Designing a minibinder against a Bacillota ferredoxin

The target was a ferredoxin from Bacillota, or possibly one domain of it. The site comprised an exposed strand edge, the neighbouring helices and their connecting loops. All structures and binding effects described here were computed, and none was measured.

Target sequence: MKSLDDLAKIREKAQAMLRLRNAAEDSTRIVVCMGTCGLAAGARETLQAIMEELSKRNRTDVIVTQTDCIGLCVYEPVVDVIVSGQSRVRYGRINAERARQIIDSHIMNGRVIQEWVVPDRNA

The starting binder, 80 residues long: DDDDADDYDFFFFLLNFRDKNGDDVDIDLVVIRPKGAGEDDDVYVYVVVERNGKPVEELFEAPYKYAIREAFDIAMRLAQ

Backbone model:
Amino acid sequence: MKSLDDLAKIREKAQAMLRLRNAAEDSTRIVVCMGTCGLAAGARETLQAIMEELSKRNRTDVIVTQTDCIGLCVYEPVVDVIVSGQSRVRYGRINAERARQIIDSHIMNGRVIQEWVVPDRNA
Amino acid sequence: DDDDADDYDFFFFLLNFRDKNGDDVDIDLVVIRPKGAGEDDDVYVYVVVERNGKPVEELFEAPYKYAIREAFDIAMRLAQ
Repeated sequence: MKSLDDLAKIREKAQAMLRLRNAAEDSTRIVVCMGTCGLAAGARETLQAIMEELSKRNRTDVIVTQTDCIGLCVYEPVVDVIVSGQSRVRYGRINAERARQIIDSHIMNGRVIQEWVVPDRNA
Repeated sequence: DDDDADDYDFFFFLLNFRDKNGDDVDIDLVVIRPKGAGEDDDVYVYVVVERNGKPVEELFEAPYKYAIREAFDIAMRLAQ
């Protein structure tokens, strides 16, 4: 696994897979929405927790992305979960511990954690 | 067309943010784990950071249990 040929082959495969993922179709997605300042302070830990939990649970089918603030700063970190073929579920104030619970409950077992869902006021 | 893809699990993490100067920074993190690898086994980590259309990339090995943390650390360093 450590030959120069192996490394070059792995890099090429990763590049190809990234192109496929950037053109993602009907896949399960988790989007962490936060302000630009939040990535350094707390949202990094939320992102890391999501990535670690998905990796531990062997979920290679879930795309994790992060985007800038979407006007819900009071609810940051906001985590959107879009299970393939289902409507978006938006969670608010998700720290690393809550993120791990979302992976366990929602991603692994299909159970939304209603207590953390951002209220749908007029939208 | 590479059959070796069946020997690995690929985990993708795609980040986008604006830095302090208002530039868009795109970060692609890929953890490439041989199937059957345990927490202490090495995995590959591939990081691409793109700022203003200028990509910088790094491919390295790390123990699986540390791979995500090390990927983040490298990505933030490259994004500076």

The binder's first strand paired with the backbone of target Val64 and Gln66. Its sheet met the target helix bearing Ile10, Met17 and Leu18, while its helix met the one bearing Arg44, Met51 and Ser55. Each step made substitutions in the best binder so far, called the parent.

Step 1, Leu14Phe with Leu15Val, was predicted to be harmless, and the parent stayed. In the binder's first strand, Phe14 kept the backbone hydrogen bonds to target Val64 and Gln66 and the packing against Thr65, while Val15 still touched target Gln66. Strand pairing uses main-chain atoms, which probably explained the tolerance.

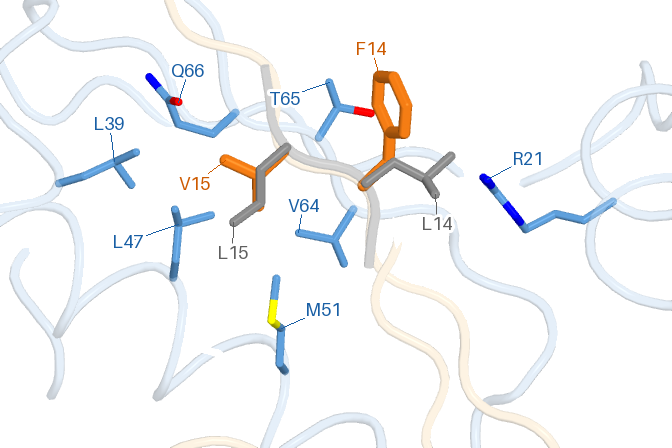
Leu14Phe and Leu15Val near target Val64, Thr65 and Gln66, with old side chains gray, new ones orange and target residues blue. Dashes in these pictures mark polar contacts in a single prediction; the description keeps to bonds found in a majority of the models.

Step 2 combined Asp42Ile and Glu61Arg and made no real difference in silico, so neither was kept. Binder position 42, in the third strand, went from grazing target Lys2 to no lasting contact. Position 61, in the fourth, moved from target Lys2 to Leu7. This margin seemed indifferent to charge.

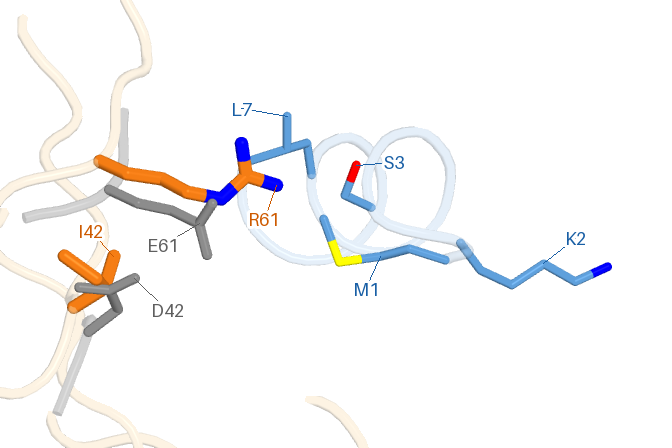
Glu61Arg and Asp42Ile beside target Met1, Lys2, Ser3 and Leu7.

In step 3, a binder with Asp1Gly, Leu14Glu and Arg69Lys was predicted to bind better and became the parent. Glu14 preserved the strand pairing and added salt bridges to target Arg21 and Arg29, a hydrogen bond to Thr65 and packing on Ile63. Binder positions 1 and 69 had little or no contact before or after. Placing an acid near the arginines was the likeliest benefit, though it was not tested alone.

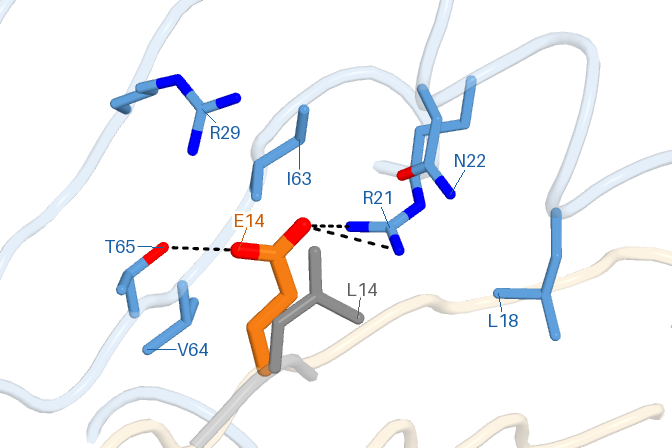
Leu14Glu with target Arg21, Arg29, Ile63 and Thr65.

Step 4's pair, Arg18Lys and Phe72Leu, was predicted to be helpful and was carried forward. Binder Arg18 had only brushed target Asp68, whereas Lys18 formed a hydrogen bond with it involving the backbone. On the binder's helix, Leu72 kept target Arg44 and Gln48 but exchanged Leu47 for Met51. A branched aliphatic side chain may have fitted there better than a ring, but either substitution could have been responsible.

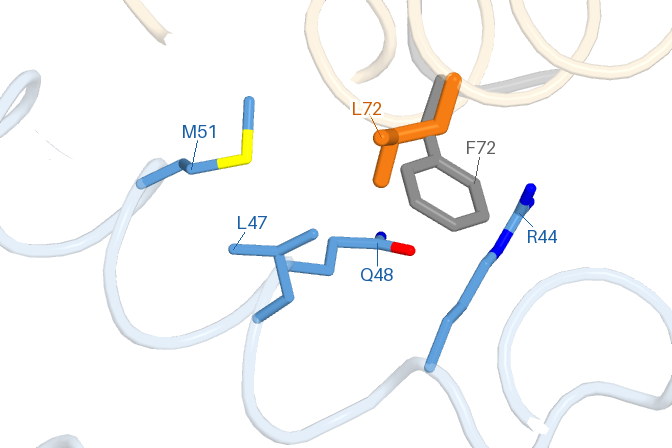
Phe72Leu facing target Arg44, Leu47, Gln48 and Met51.

With Asp3Phe and Tyr64Asn, step 5 underperformed in silico and was discarded. Phe3, in the binder's opening loop, found new packing on target Lys9 and Ile10. On the helix, however, Tyr64 had packed on target Ser55 and hydrogen-bonded to it, and the shorter Asn64 made no stable contact. Binder Arg33 also lost its bond to target Asn58. Losing the tyrosine's reach plausibly outweighed the loop's gain.

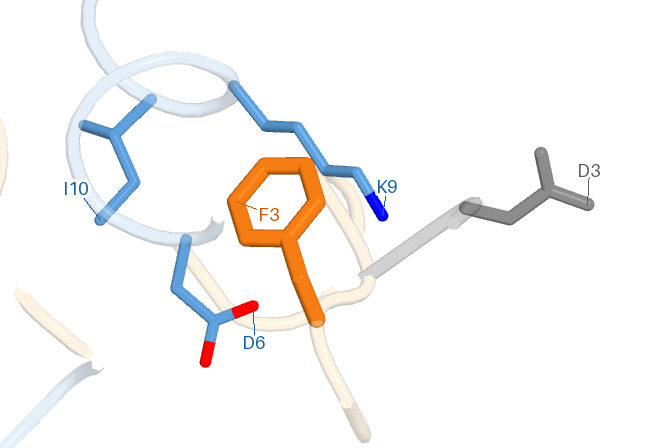
Asp3Phe near target Asp6, Lys9 and Ile10, with the old binder laid onto the new pose.

Step 6 brought Asp2Pro, Asn16His and Ile68Ala, which together outperformed the parent in silico and were kept. Pro2 lost a marginal contact with target Lys9, and His16 maintained the backbone pairing with target Gln66. On the binder's helix, Ala68 still met target Met51 and Glu52 but no longer Gln48. A small residue may have let the helices settle together, although the contacts offered no clear explanation.

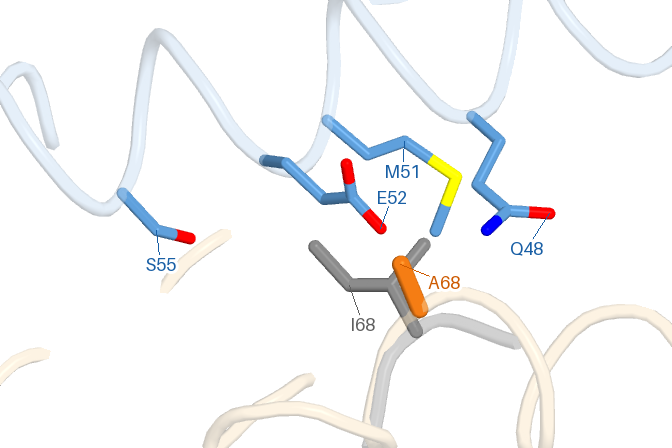
Ile68Ala opposite target Gln48, Met51, Glu52 and Ser55.

Asp9Tyr and Ile74Thr, in step 7, gave a new parent that was predicted to bind better. In the binder's first strand, Asp9 had scarcely reached target Asn58 and Thr60, while Tyr9 packed against both. Helix position 74 stayed off the interface. The ring's broader cover of the target loop was the more probable contributor.

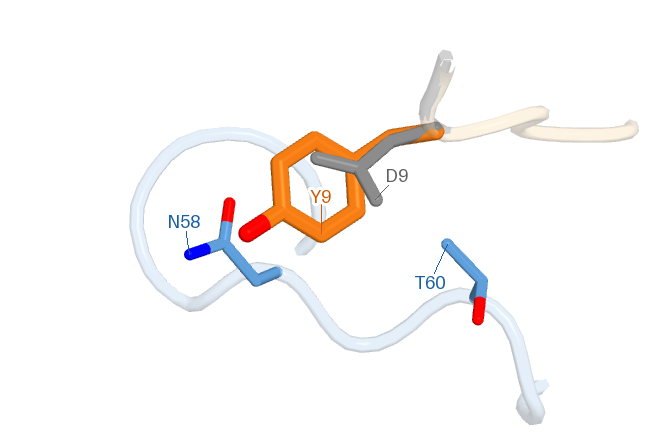
Asp9Tyr beside target Asn58 and Thr60.

Step 8 introduced Phe11Asn, Phe13Glu and Asp73Met, a set predicted to be very harmful and not retained. In the parent's first strand, Phe11 had rested on target Ser55, Asn58, Arg59 and Thr60, and Phe13 on target Met51 and Val64. Binder Asp73 had formed a salt bridge with target Arg44. The variant could not be placed reliably, so its contacts were unknown. Making two packed rings polar was probably costly, but the three effects could not be separated.

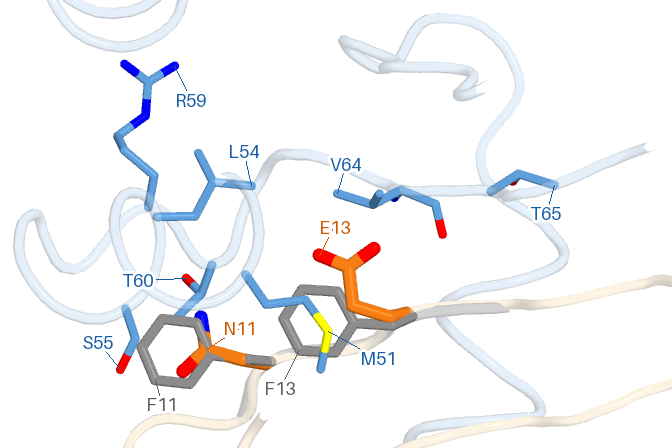
Phe11Asn and Phe13Glu near target Met51, Ser55, Thr60 and Val64, with the variant laid onto the earlier design's pose.

The step 9 variant, Phe11Tyr with Leu59Ile, was predicted to bind far worse and was dropped. Tyr11 kept the old packing and added a hydrogen bond to target Asn58, but binder Arg33 lost its bond to the backbone of target Ser55. In the fourth strand, Ile59 held target Ile10 and Arg11 but released Leu7. The hydroxyl may have disturbed a snug fit, though such modest changes did not fully explain the size of the loss.

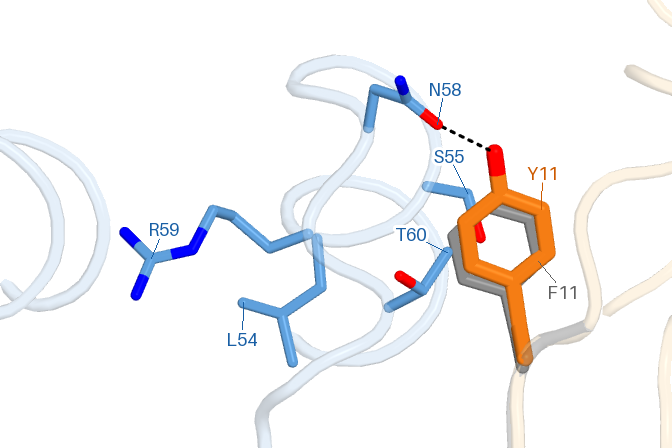
Phe11Tyr against target Ser55, Asn58, Arg59 and Thr60.

Step 10 paired Phe10Tyr with Lys69Thr and was predicted to be harmless, leaving the parent in place. Tyr10 lay on target Lys13 and Met17 just as phenylalanine had. Binder position 69 went from grazing target Arg44 and Gln48 to hydrogen-bonding with both. Exposed hydrogen bonds compete with water, which may be why these brought no evident gain.

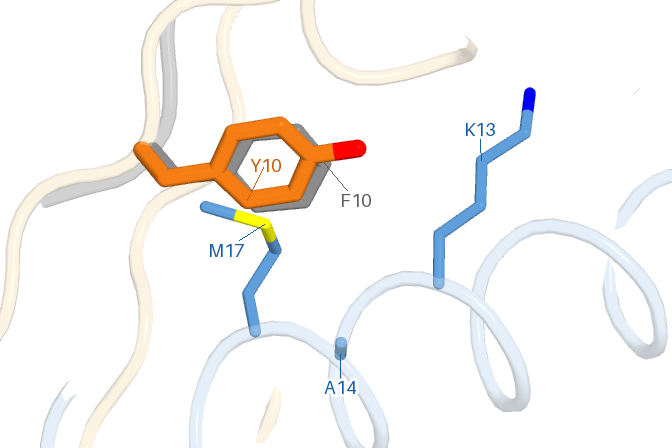
Phe10Tyr beside target Lys13, Ala14 and Met17.

Tyr9Asn and Leu72Phe made up step 11, which underperformed badly in silico and was rejected. Asn9 replaced the ring's packing on target Asn58 and Thr60 with a hydrogen bond to Asn58. Phe72 touched target Arg44 and Leu47 but lost Gln48 and Met51, and binder Leu15 and Met76 both left target Leu39. The result agreed with steps 4 and 7 in suggesting leucine at 72 and a ring at 9.

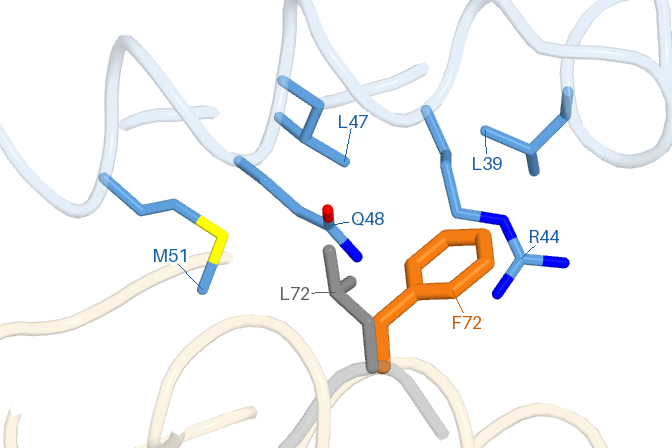
Leu72Phe among target Leu39, Arg44, Leu47, Gln48 and Met51.

Step 12 tried Phe12Tyr and Leu72Lys; the combination was predicted to be strongly harmful and was set aside. In the first strand, Tyr12 gained target Ile63 and a hydrogen bond to Arg21 but lost Met17. Lys72 hydrogen-bonded to target Gln48 but lost Met51. Packing on target Leu39 disappeared, as did the salt bridge from binder Asp73 to target Arg44. A positive charge beside that arginine, together with poorer nonpolar contact, was a reasonable explanation.

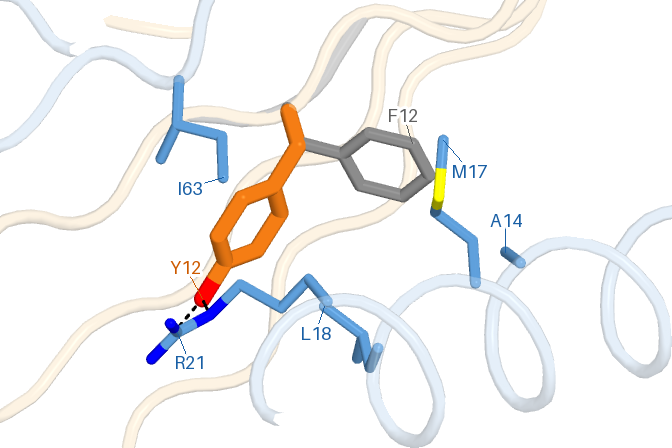
Phe12Tyr near target Met17, Leu18, Arg21 and Ile63.

Carrying Pro2Arg and Tyr9Asn, the step 13 binder was predicted to bind worse, so the parent stood. Binder position 2 stayed clear of the target. Asn9 hydrogen-bonded to target Asn58 and touched Thr60, but no longer packed on Asn58. This again suggested that a small amide could not replace the ring. The milder loss than in step 11 hinted that Phe72 had added its own cost there.

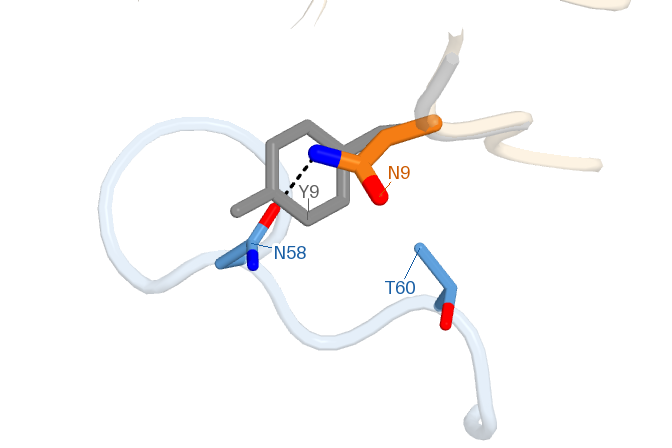
Tyr9Asn next to target Asn58 and Thr60.

In step 14, Asp3Phe, Val30Ile and Val31Ile performed about like the parent in silico and were not adopted. The previously free loop position 3 now lay on target Met17, Leu20, Arg21 and Thr60. In the second strand, Ile30 added target Ala14 to its contact with Leu18, and Ile31 just reached target Met51. Phe3 had landed elsewhere in step 5, suggesting a mobile loop whose contacts counted for little.

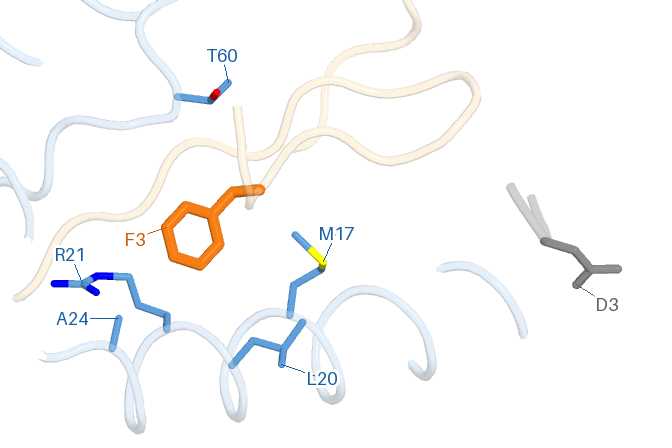
Asp3Phe near target Met17, Leu20, Arg21 and Thr60, with the old binder laid onto the new pose.

Step 15, with Pro2His, Asp3Ala and Ala68Arg, fell far short of the parent in silico and was discarded. Neither loop position held the target before or after. Arg68 touched target Met51 and Glu52, as alanine had, but formed no salt bridge. Binder Leu72 lost target Met51, and binder Arg33 lost the backbone of target Ser55. The long side chain may have crowded the helices, consistent with step 6.

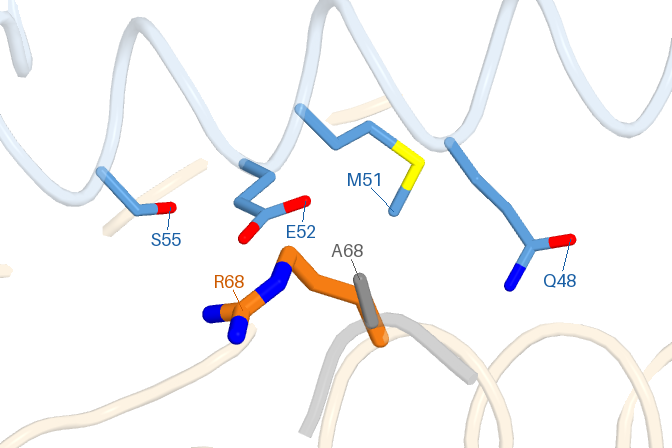
Ala68Arg facing target Gln48, Met51, Glu52 and Ser55.

Step 16 combined Asp3Glu, Phe11Ser and Leu59Phe, which were predicted to be very harmful and were not kept. Glu3 came close to the like charge of target Asp6, while Phe59 preserved leucine's contacts with target Leu7, Ile10 and Arg11. Ser11 only skimmed target Ser55 and Thr60, and binder Glu14 lost target Thr65. Removing the ring at 11 was the likeliest cause.

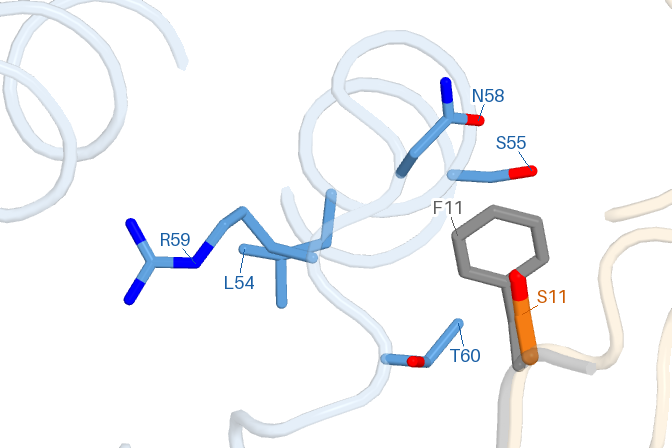
Phe11Ser beside target Ser55, Asn58, Arg59 and Thr60.

The best design was the parent from step 7, predicted to bind far better than the start, with a confidently modelled interface. It carried Asp1Gly, Asp2Pro, Asp9Tyr, Leu14Glu, Asn16His, Arg18Lys, Ile68Ala, Arg69Lys, Phe72Leu and Ile74Thr.

Its sequence: GPDDADDYYFFFFELHFKDKNGDDVDIDLVVIRPKGAGEDDDVYVYVVVERNGKPVEELFEAPYKYAAKEALDTAMRLAQ

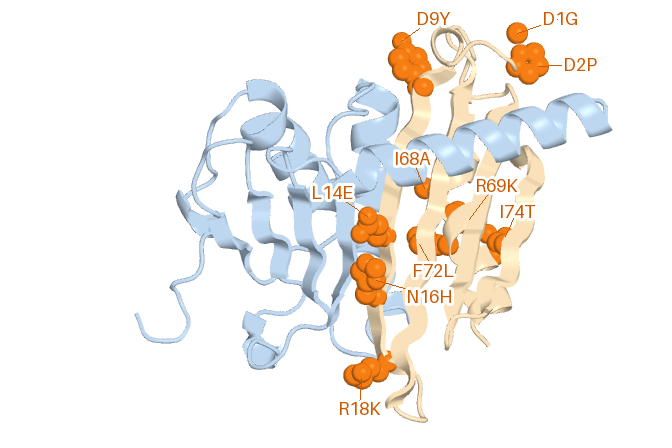
The final complex, with the target pale blue, the binder pale orange and side chains that differ from the start as orange spheres.

The predictions favored a binder strand paired through positions 14 and 16 with target Val64 and Gln66, and lined with aromatic residues. These were Tyr9 and Phe11 at the target's Asn58 to Thr60 loop, phenylalanine or tyrosine at 10, Phe12 on target Met17 and Leu18, and Phe13 on target Met51 and Val64. Glutamate appeared to suit position 14, although its salt bridges were absent from the final model. Binder Tyr44, Tyr46 and Leu59 covered the target's first helix.

On the binder's helix, the predictions favored Tyr64 reaching target Ser55, a small residue at 68, leucine at 72 and Asp73 opposite target Arg44. They argued against replacing Phe11, even with tyrosine, against small polar residues at 9 or 64, and against long positive side chains at 68 or 72. Because substitutions always came in groups, each preference remained an inference. Overall, the models favored close packing over extra hydrogen bonds gained at its expense.